# Antibody mutations at the surface of a PIN domain

The target is a PIN domain-containing protein from Cyanophyceae.

Target sequence: MADKIFIDTAAWIALLNSRDALHDKARLIMDNLMKQKHPLITTEFVLMEVADAISSPTVRSKTIDFIDNLLSLPILLIIPASQDLWKAGWQFYKQRPDKEWGLTESVL

Starting antibody Fv (heavy chain H: and light chain L:, each numbered sequentially): VH: QVQLQESGGGLVQPRGSLKLSCAASGFDFDDYYMNWVRQAPGKGLEWVARIDPKSLNYATYYADSVRDRFTISRDDSQSMLYLQMNNLKTEDTGIYYCVRDWLGYDDDYWGQGTTLTVSS VL: DIQLTQSPSSLAVSAGEKVTMNCKSSQNLLFILLEKDLLAWYRQKPGQSPKLLIYWASDRASGVPDRFTGSGSGTDFTLTISSVQAEDLAVYYCKQGSEPPTFGGGTKLEIK

In silico complex, binder last:
Amino acid sequence: MADKIFIDTAAWIALLNSRDALHDKARLIMDNLMKQKHPLITTEFVLMEVADAISSPTVRSKTIDFIDNLLSLPILLIIPASQDLWKAGWQFYKQRPDKEWGLTESVL
Amino acid sequence: QVQLQESGGGLVQPRGSLKLSCAASGFDFDDYYMNWVRQAPGKGLEWVARIDPKSLNYATYYADSVRDRFTISRDDSQSMLYLQMNNLKTEDTGIYYCVRDWLGYDDDYWGQGTTLTVSS
Amino acid sequence: DIQLTQSPSSLAVSAGEKVTMNCKSSQNLLFILLEKDLLAWYRQKPGQSPKLLIYWASDRASGVPDRFTGSGSGTDFTLTISSVQAEDLAVYYCKQGSEPPTFGGGTKLEIK
């Protein structure tokens, strides 16, 4: 089983914003990951950041459709925002100060 | 080798019930959208229902024409897809196909179909 | 629901001729994540199950001959067969993959 690939806010923005310098590369990578059915993971927190970053009235509908597309992807696990998830991740982060893991990796 | 084998079709009276089955093999069944698509005699294709894979919590979707009468379900441990059909109408007559798909990529596969006839 | 209108409903051509058939969608089919249109073409030969020819509007499915070409975007899509062969006798359906998925009414291709 291949390890899940975490998709962060910057990666989603590169996919959504056609003027991003990495847009074409990000789109090709995503198409290949979907063809291979490679497991992906993100969080509701990340998706809220994406919505906040690209929310002007002229692009709001595109951002909505983009996020709705993500909700229909079977390879994408979207971790719900929850207080339990936050608390569990924070406890693990505090117990491992010598690790290179970030908070997001801790709640996975 | 991918295989989808539908069964359970037959002759049923109006308002009757029937359950269709589809046995799947040759692929990781729990990764895929599974669908029923039907075709009335001499007519085009009509999507009937979909059940999402495990990763999307097995969400179900129905065509308006069958909503509240049909129930799609799956058993991933046995690689089986089902369609429970209640309150059948003559308009439900046709060939029912079990269809694997994955978000419109070149990975869909259709069974041979099973025939339902609803006639008094 | 998104309606797909196919035209013509039927046509007959001689082997070797070029065939063009159309599919028009009541709504834009762009899948924004990939910037591709979620539109597929299927061929159903007499007595057989449908077979995928084209996905994402223009991508040829595995094993499909080069004579089949999908084109178009947004709401207007075309399937072209560059040199029709006898085995292409079939009904051709377009399908959109949004929710709920829907099929066009089909184009019946006959070989004279």

All structures and effects described here are computed predictions, and real binding may differ.

## CDR-L1 and the heavy-chain loops

Is the pair L:p.Phe31His and L:p.Leu33Asp predicted to undermine what the starting design does well?

Result: Yes, severely. In CDR-L1, L:Phe31 rests against target Asn69, while L:Leu33 lies among target Met30, Phe66, Leu70 and Leu73. The mutant has no reliable docked position. Burying a charge in that hydrophobic patch is probably costly, though either mutation could be responsible.

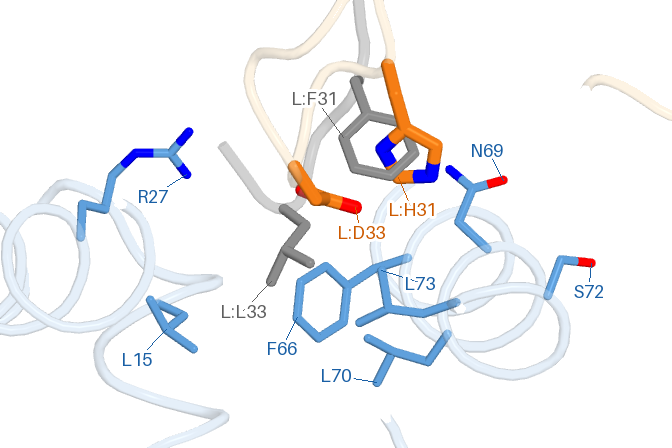
L:p.Leu33Asp and L:p.Phe31His near target Phe66, Asn69 and Leu70, with old side chains gray, new ones orange and target residues blue. Each close-up shows one of several predicted models, with close polar atoms joined by dashes; the text goes by what most predictions agree on, which may be fewer bonds.

Is H:p.Asp107Ser expected to reduce binding?

Result: Yes, sharply. H:Asp107 in CDR-H3 forms a salt bridge with Lys37 in a target loop. With neutral serine, the model cannot place the antibody confidently, suggesting that this charge pair anchors the complex.

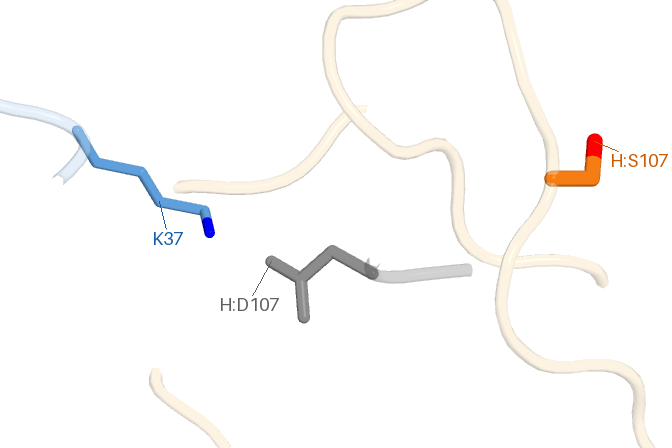
H:p.Asp107Ser near target Lys37, laid onto the parent pose.

What would you expect H:p.Tyr32Ile with L:p.Ile32Val to do to binding strength?

Result: Probably strengthen it, and this mutant becomes the parent sequence, the basis for further mutations. H:Ile32 in CDR-H1 still touches target Lys37. The smaller L:Val32 keeps the packing against target Lys62, Asp65 and Phe66 and the backbone hydrogen bond to Asn69. H:Tyr105 gains packing against target Asp31, but H:Arg100 nears the like-charged Lys37. These contacts do not clearly explain the gain.

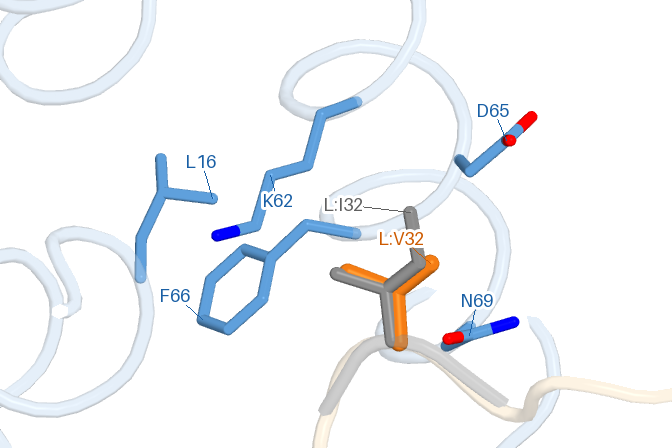
L:p.Ile32Val beside target Lys62, Asp65, Phe66 and Asn69.

Is H:p.Tyr105Gly with H:p.Asp107His a predicted gain-of-affinity combination?

Result: No, modelled affinity falls steeply. H:Tyr105 in CDR-H3 hydrogen-bonds to target Asp31 and covers Met34 and Lys35 on the same helix. Glycine removes that ring while histidine removes the negative partner of target Lys37, and no convincing complex emerges.

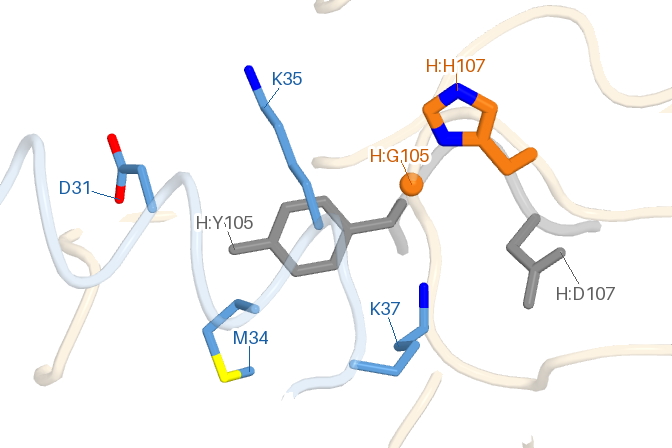
H:p.Tyr105Gly and H:p.Asp107His with target Asp31, Met34, Lys35 and Lys37.

Do L:p.Phe31Asp and L:p.Leu33Ile leave predicted binding better or worse than the parent's?

Result: Much worse, with no dependable pose. Aspartate replaces the ring beside target Asn69 with a charge. Isoleucine stays hydrophobic but branches nearer the backbone, which may fit poorly against target Met30, Phe66 and Leu70. Their effects cannot be separated.

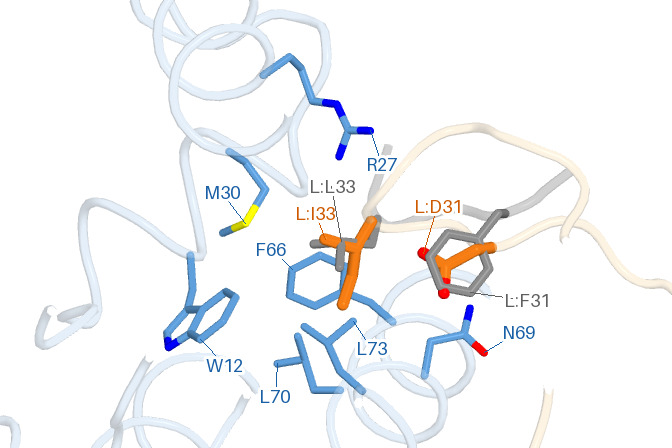
L:p.Leu33Ile and L:p.Phe31Asp near target Met30, Phe66, Asn69 and Leu70.

How would you describe the modelled impact of H:p.Asp31His, H:p.Arg100Leu, L:p.Phe31Leu and L:p.Lys36Arg?

Result: Strongly negative, most likely. In the parent, H:Asp31 only grazes target Pro74, and L:Lys36 pairs with target Asp31. Removing H:Arg100 should ease repulsion from target Lys37, yet the docking becomes uncertain. Losing the L:Phe31 ring or reshaping the salt bridge could outweigh that relief.

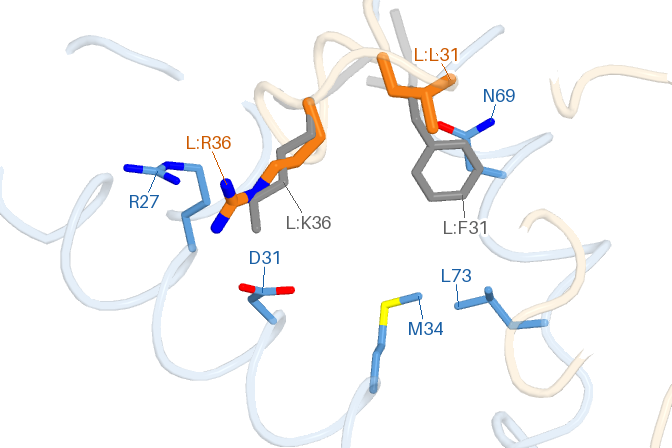
L:p.Phe31Leu and L:p.Lys36Arg near target Asp31 and Asn69, laid onto the parent pose.

Is the reversion H:p.Ile32Tyr predicted to undermine the parent's binding?

Result: No, it keeps pace, and the parent retains isoleucine. Either side chain lies against target Lys37. With tyrosine, H:Arg100 is no longer close to that lysine, and H:Ser55 touches target Pro74. The tie suggests that L:Val32 supplied the earlier gain.

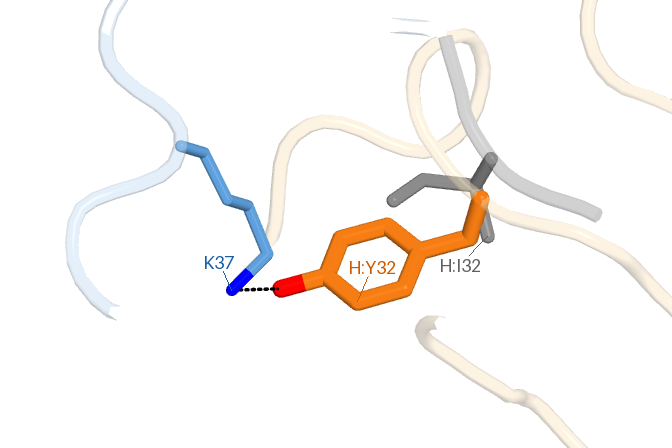
H:p.Ile32Tyr beside target Lys37.

## Around target Pro74 and the helical face

Are H:p.Tyr33Trp, L:p.Val32Tyr, L:p.Leu34Tyr and L:p.Glu35Tyr expected to reduce binding?

Result: Yes, greatly. H:Trp33 trades a hydrogen bond to the target Ser72 backbone for one to Pro74. L:Tyr32 keeps valine's contacts, and L:Tyr34 hydrogen-bonds to target Asp31 but leaves Met30. L:Tyr35 loses glutamate's salt bridge to target Arg27 and hydrogen bond to His23. The added rings apparently cannot repay such losses, though no single cause is isolated.

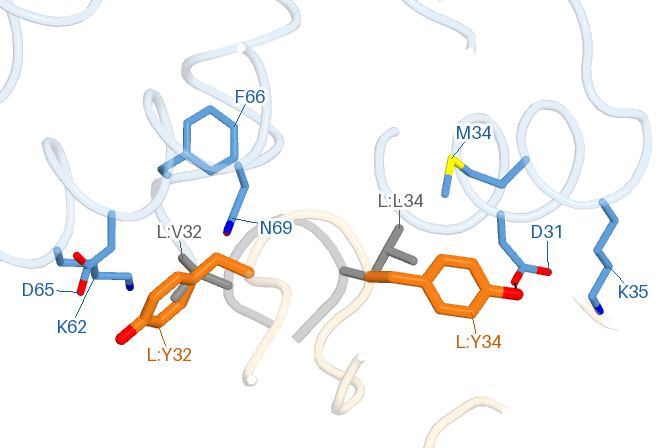
L:p.Val32Tyr and L:p.Leu34Tyr against target Asp31, Met34, Lys62 and Phe66.

What would you expect H:p.Asp107Leu with L:p.Tyr55Phe to do to binding?

Result: Probably weaken it drastically. Framework residue L:Tyr55 only brushes target Lys35, whereas H:Asp107 supplies the charge facing target Lys37. The mutant finds no settled pose, and the earlier serine result makes the missing charge the likelier cause.

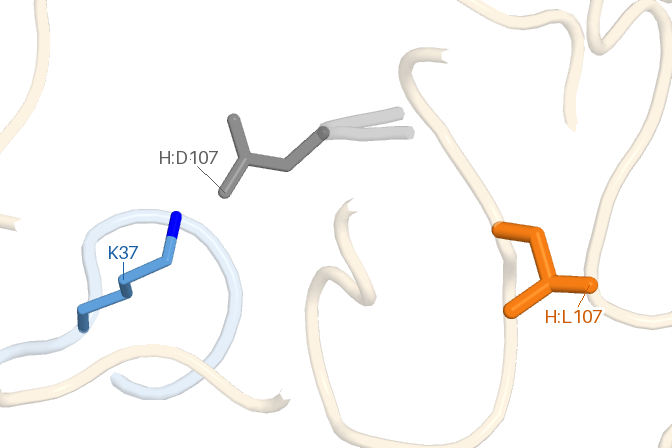
H:p.Asp107Leu near target Lys37, laid onto the parent pose.

Is H:p.Pro53Glu with L:p.Leu33Trp a predicted gain-of-affinity pair?

Result: No, computed affinity drops a long way. In CDR-H2, H:Pro53 sits against target Pro74, but glutamate merely skims Pro39, and H:Leu56 also leaves Pro74. L:Trp33 reaches target Leu15, Met34 and Leu73 while losing the backbone hydrogen bond to Asn69. Its bulk may displace neighbouring contacts, although the glutamate could also be responsible.

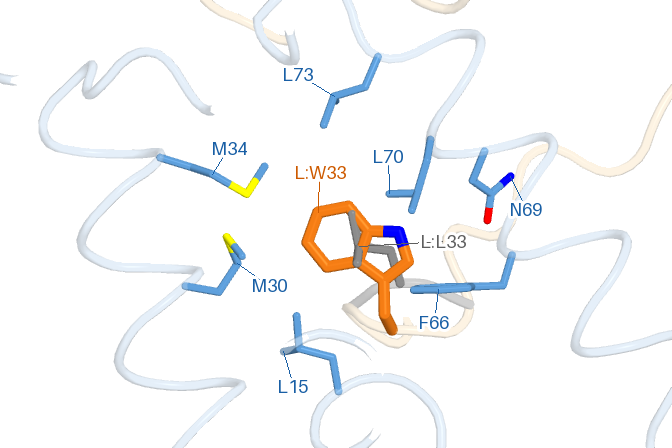
L:p.Leu33Trp among target Leu15, Met30, Met34, Phe66 and Leu73.

Do H:p.Pro53Tyr, L:p.Val32Glu, L:p.Leu34Trp and L:p.Lys36Asn leave predicted binding better or worse?

Result: Far worse, and the binding position is unresolved. Large rings replace side chains that fit against target Pro74 and Met34, glutamate brings a like charge toward target Asp65, and asparagine cannot form a salt bridge with target Asp31. Any of these could contribute.

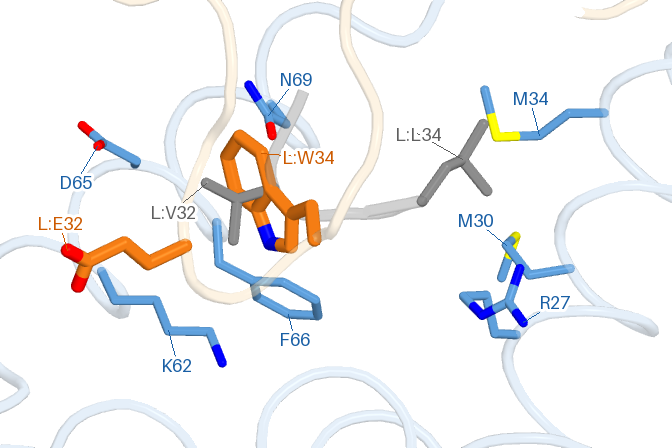
L:p.Leu34Trp and L:p.Val32Glu near target Met30, Met34, Lys62 and Asp65, laid onto the parent pose.

How would you describe the modelled impact of L:p.Leu33Phe alone?

Result: Very negative, most likely. Phenylalanine keeps leucine's packing partners and adds target Leu15 and Leu73. However, its backbone hydrogen bond to target Asn69 disappears as L:Leu30 gains one, and H:Leu56 loses target Pro74. The ring seems to shift the fit, so touching more residues need not help.

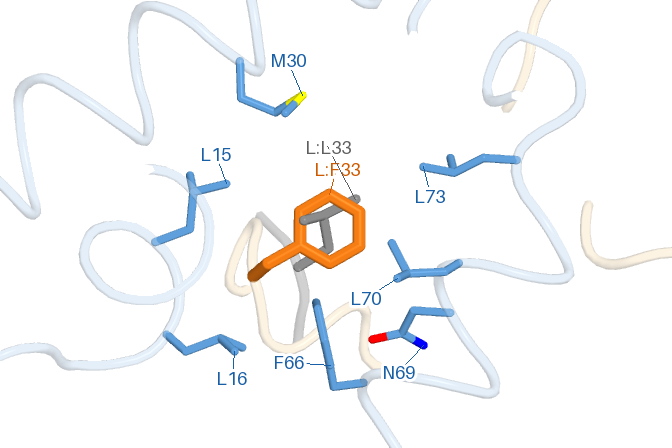
L:p.Leu33Phe among target Leu15, Met30, Phe66, Asn69 and Leu73.

## The CDR-H3 and CDR-L1 contact patches

Are H:p.Tyr105Ala, H:p.Asp107Phe, L:p.Phe31Leu and L:p.Tyr55Ser predicted to undermine the parent's binding?

Result: Yes, heavily. The mutant strips away rings beside target Met34, Lys35 and Asn69 and yields no trustworthy pose. It also lacks the salt bridge to target Lys37, whose loss alone could account for the decline.

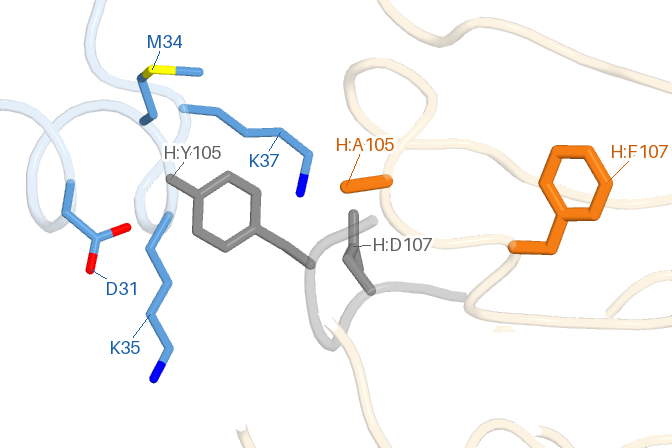
H:p.Tyr105Ala and H:p.Asp107Phe near target Asp31, Met34, Lys35 and Lys37, laid onto the parent pose.

Are H:p.Leu56Ile, L:p.Phe31Gly, L:p.Val32Ile and L:p.Leu33Ile expected to reduce binding?

Result: Yes, by a wide margin, with docking left in doubt. H:Leu56 normally touches target Ser72 and Pro74, and its isomer may fit differently. L:Ile32 was tolerated in the starting design, so suspicion falls more on the lost ring beside target Asn69 and the reshaped leucines.

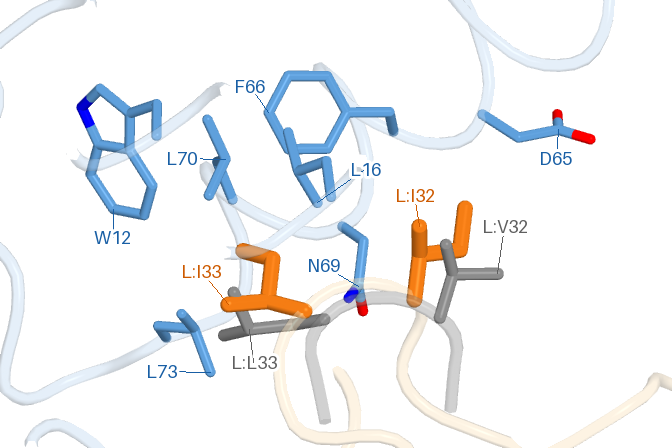
L:p.Leu33Ile and L:p.Val32Ile near target Asp65, Phe66, Asn69 and Leu70.

What would you expect H:p.Asp107Val to do to binding?

Result: Probably weaken it greatly. Valine is close to aspartate in size but cannot pair with target Lys37, and no clear pose forms. Polar and hydrophobic replacements have now each failed alone, pointing to a need for negative charge.

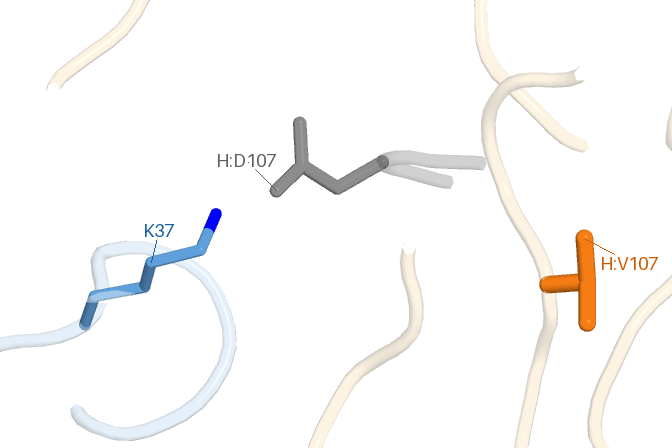
H:p.Asp107Val near target Lys37, laid onto the parent pose.

## CDR-H1 and the light-chain loops

Is H:p.Asp31Ser with L:p.Leu34Pro a predicted gain-of-affinity pair?

Result: No, expected affinity is much lower. H:Ser31 gives up only a marginal contact with target Pro74. L:Pro34 abandons leucine's packing against target Met30, Asp31 and Met34, barely reaching Arg27. L:Leu33 also loses target Leu70, and L:Lys36 loses its salt bridge, suggesting that proline distorts CDR-L1.

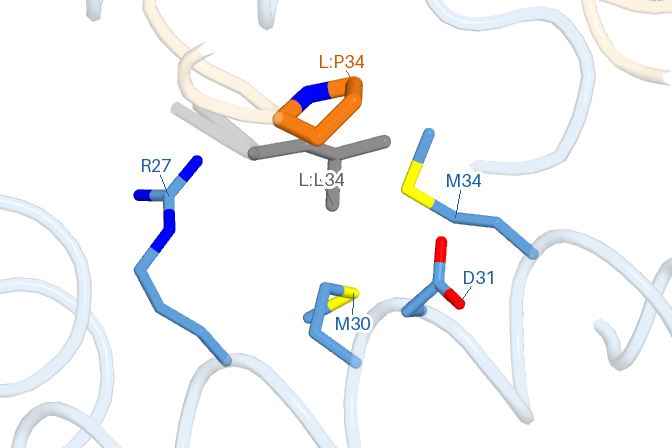
L:p.Leu34Pro near target Arg27, Met30, Asp31 and Met34.

Do H:p.Asp31Tyr, H:p.Tyr33Phe, H:p.Asn57Gly and L:p.Glu99Pro leave predicted binding better or worse?

Result: Better, and all four enter the parent sequence. H:Tyr31 packs against target Pro74 and Ile75, a hydrophobic surface suited to a ring. H:Phe33 stays on Pro74 but gives up the hydrogen bond to target Ser72, and H:Ser55 gains packing on Pro74. H:57 and L:99 make no lasting target contact before or after, but may affect loop shape. The credit belongs to the set.

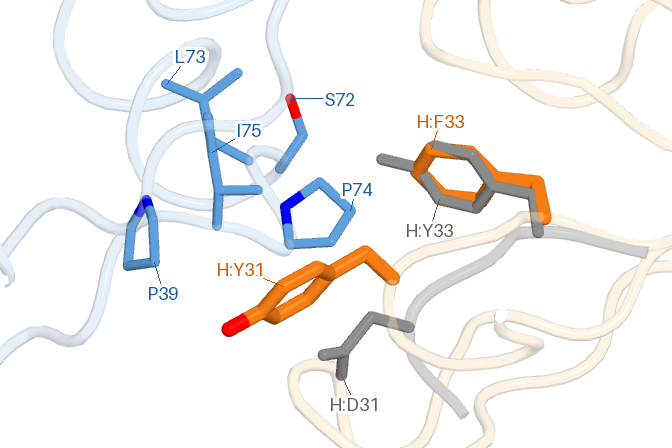
H:p.Tyr33Phe and H:p.Asp31Tyr beside target Ser72, Pro74 and Ile75.

How would you describe the modelled impact of H:p.Ile32Tyr in this new parent?

Result: Positive, most likely, and the mutation is kept. Tyrosine now adds a hydrogen bond to its packing against target Lys37. H:Tyr105 gains a hydrogen bond to the target Asp31 backbone, and H:Arg100 no longer crowds Lys37, although H:Tyr31 loses its packing on target Pro74 and Ile75. This mutation was neutral earlier, so its value apparently depends on the surrounding sequence.

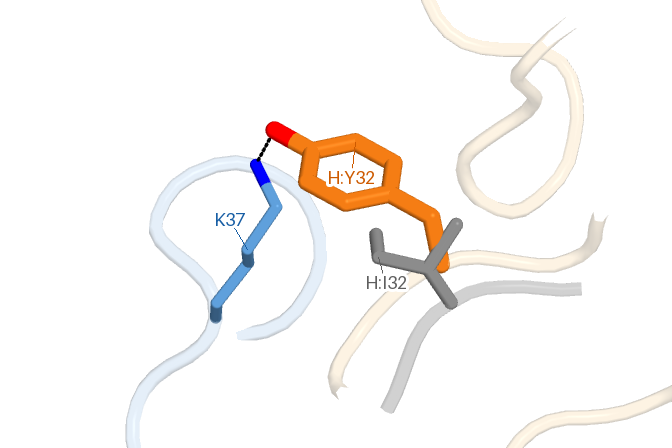
H:p.Ile32Tyr next to target Lys37.

## The whole interface

That mutant is the best overall, with a confidently modelled interface and far better predicted binding than the start. It carries H:p.Asp31Tyr, H:p.Tyr33Phe, H:p.Asn57Gly, L:p.Ile32Val and L:p.Glu99Pro.

Final sequence: VH: QVQLQESGGGLVQPRGSLKLSCAASGFDFDYYFMNWVRQAPGKGLEWVARIDPKSLGYATYYADSVRDRFTISRDDSQSMLYLQMNNLKTEDTGIYYCVRDWLGYDDDYWGQGTTLTVSS VL: DIQLTQSPSSLAVSAGEKVTMNCKSSQNLLFVLLEKDLLAWYRQKPGQSPKLLIYWASDRASGVPDRFTGSGSGTDFTLTISSVQAEDLAVYYCKQGSPPPTFGGGTKLEIK

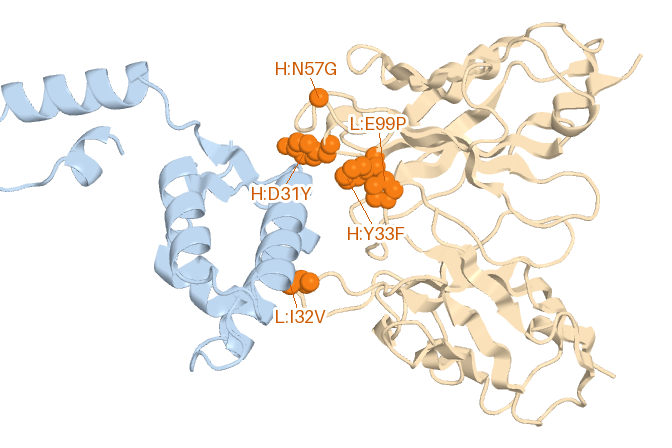
The final complex, with the target pale blue, the antibody pale orange and side chains that differ from the start as orange spheres.

The predictions favor aspartate at H:107 to pair with target Lys37, with H:Tyr32 alongside. On the target helices they favor medium aliphatic side chains: L:Val32 against Phe66, L:Leu33 among Met30, Phe66 and Leu70, and L:Leu34 against Met34, with CDR-L1 backbone hydrogen bonds to Asn69. Around target Pro74, the best model uses hydrophobic H:Phe33, H:Pro53, H:Leu56, H:Trp102 and H:Leu103.

They also favor keeping the rings of L:Phe31 and H:Tyr105 and the charges of L:Glu35 and L:Lys36, which face target Arg27 and Asp31 respectively, though these positions were changed only in combinations. The clearest things to avoid are removing the charge at H:107 and enlarging L:33 to an aromatic ring. Proline at L:34 also looks unfavorable, while CDR-H1 appears to offer more room for change.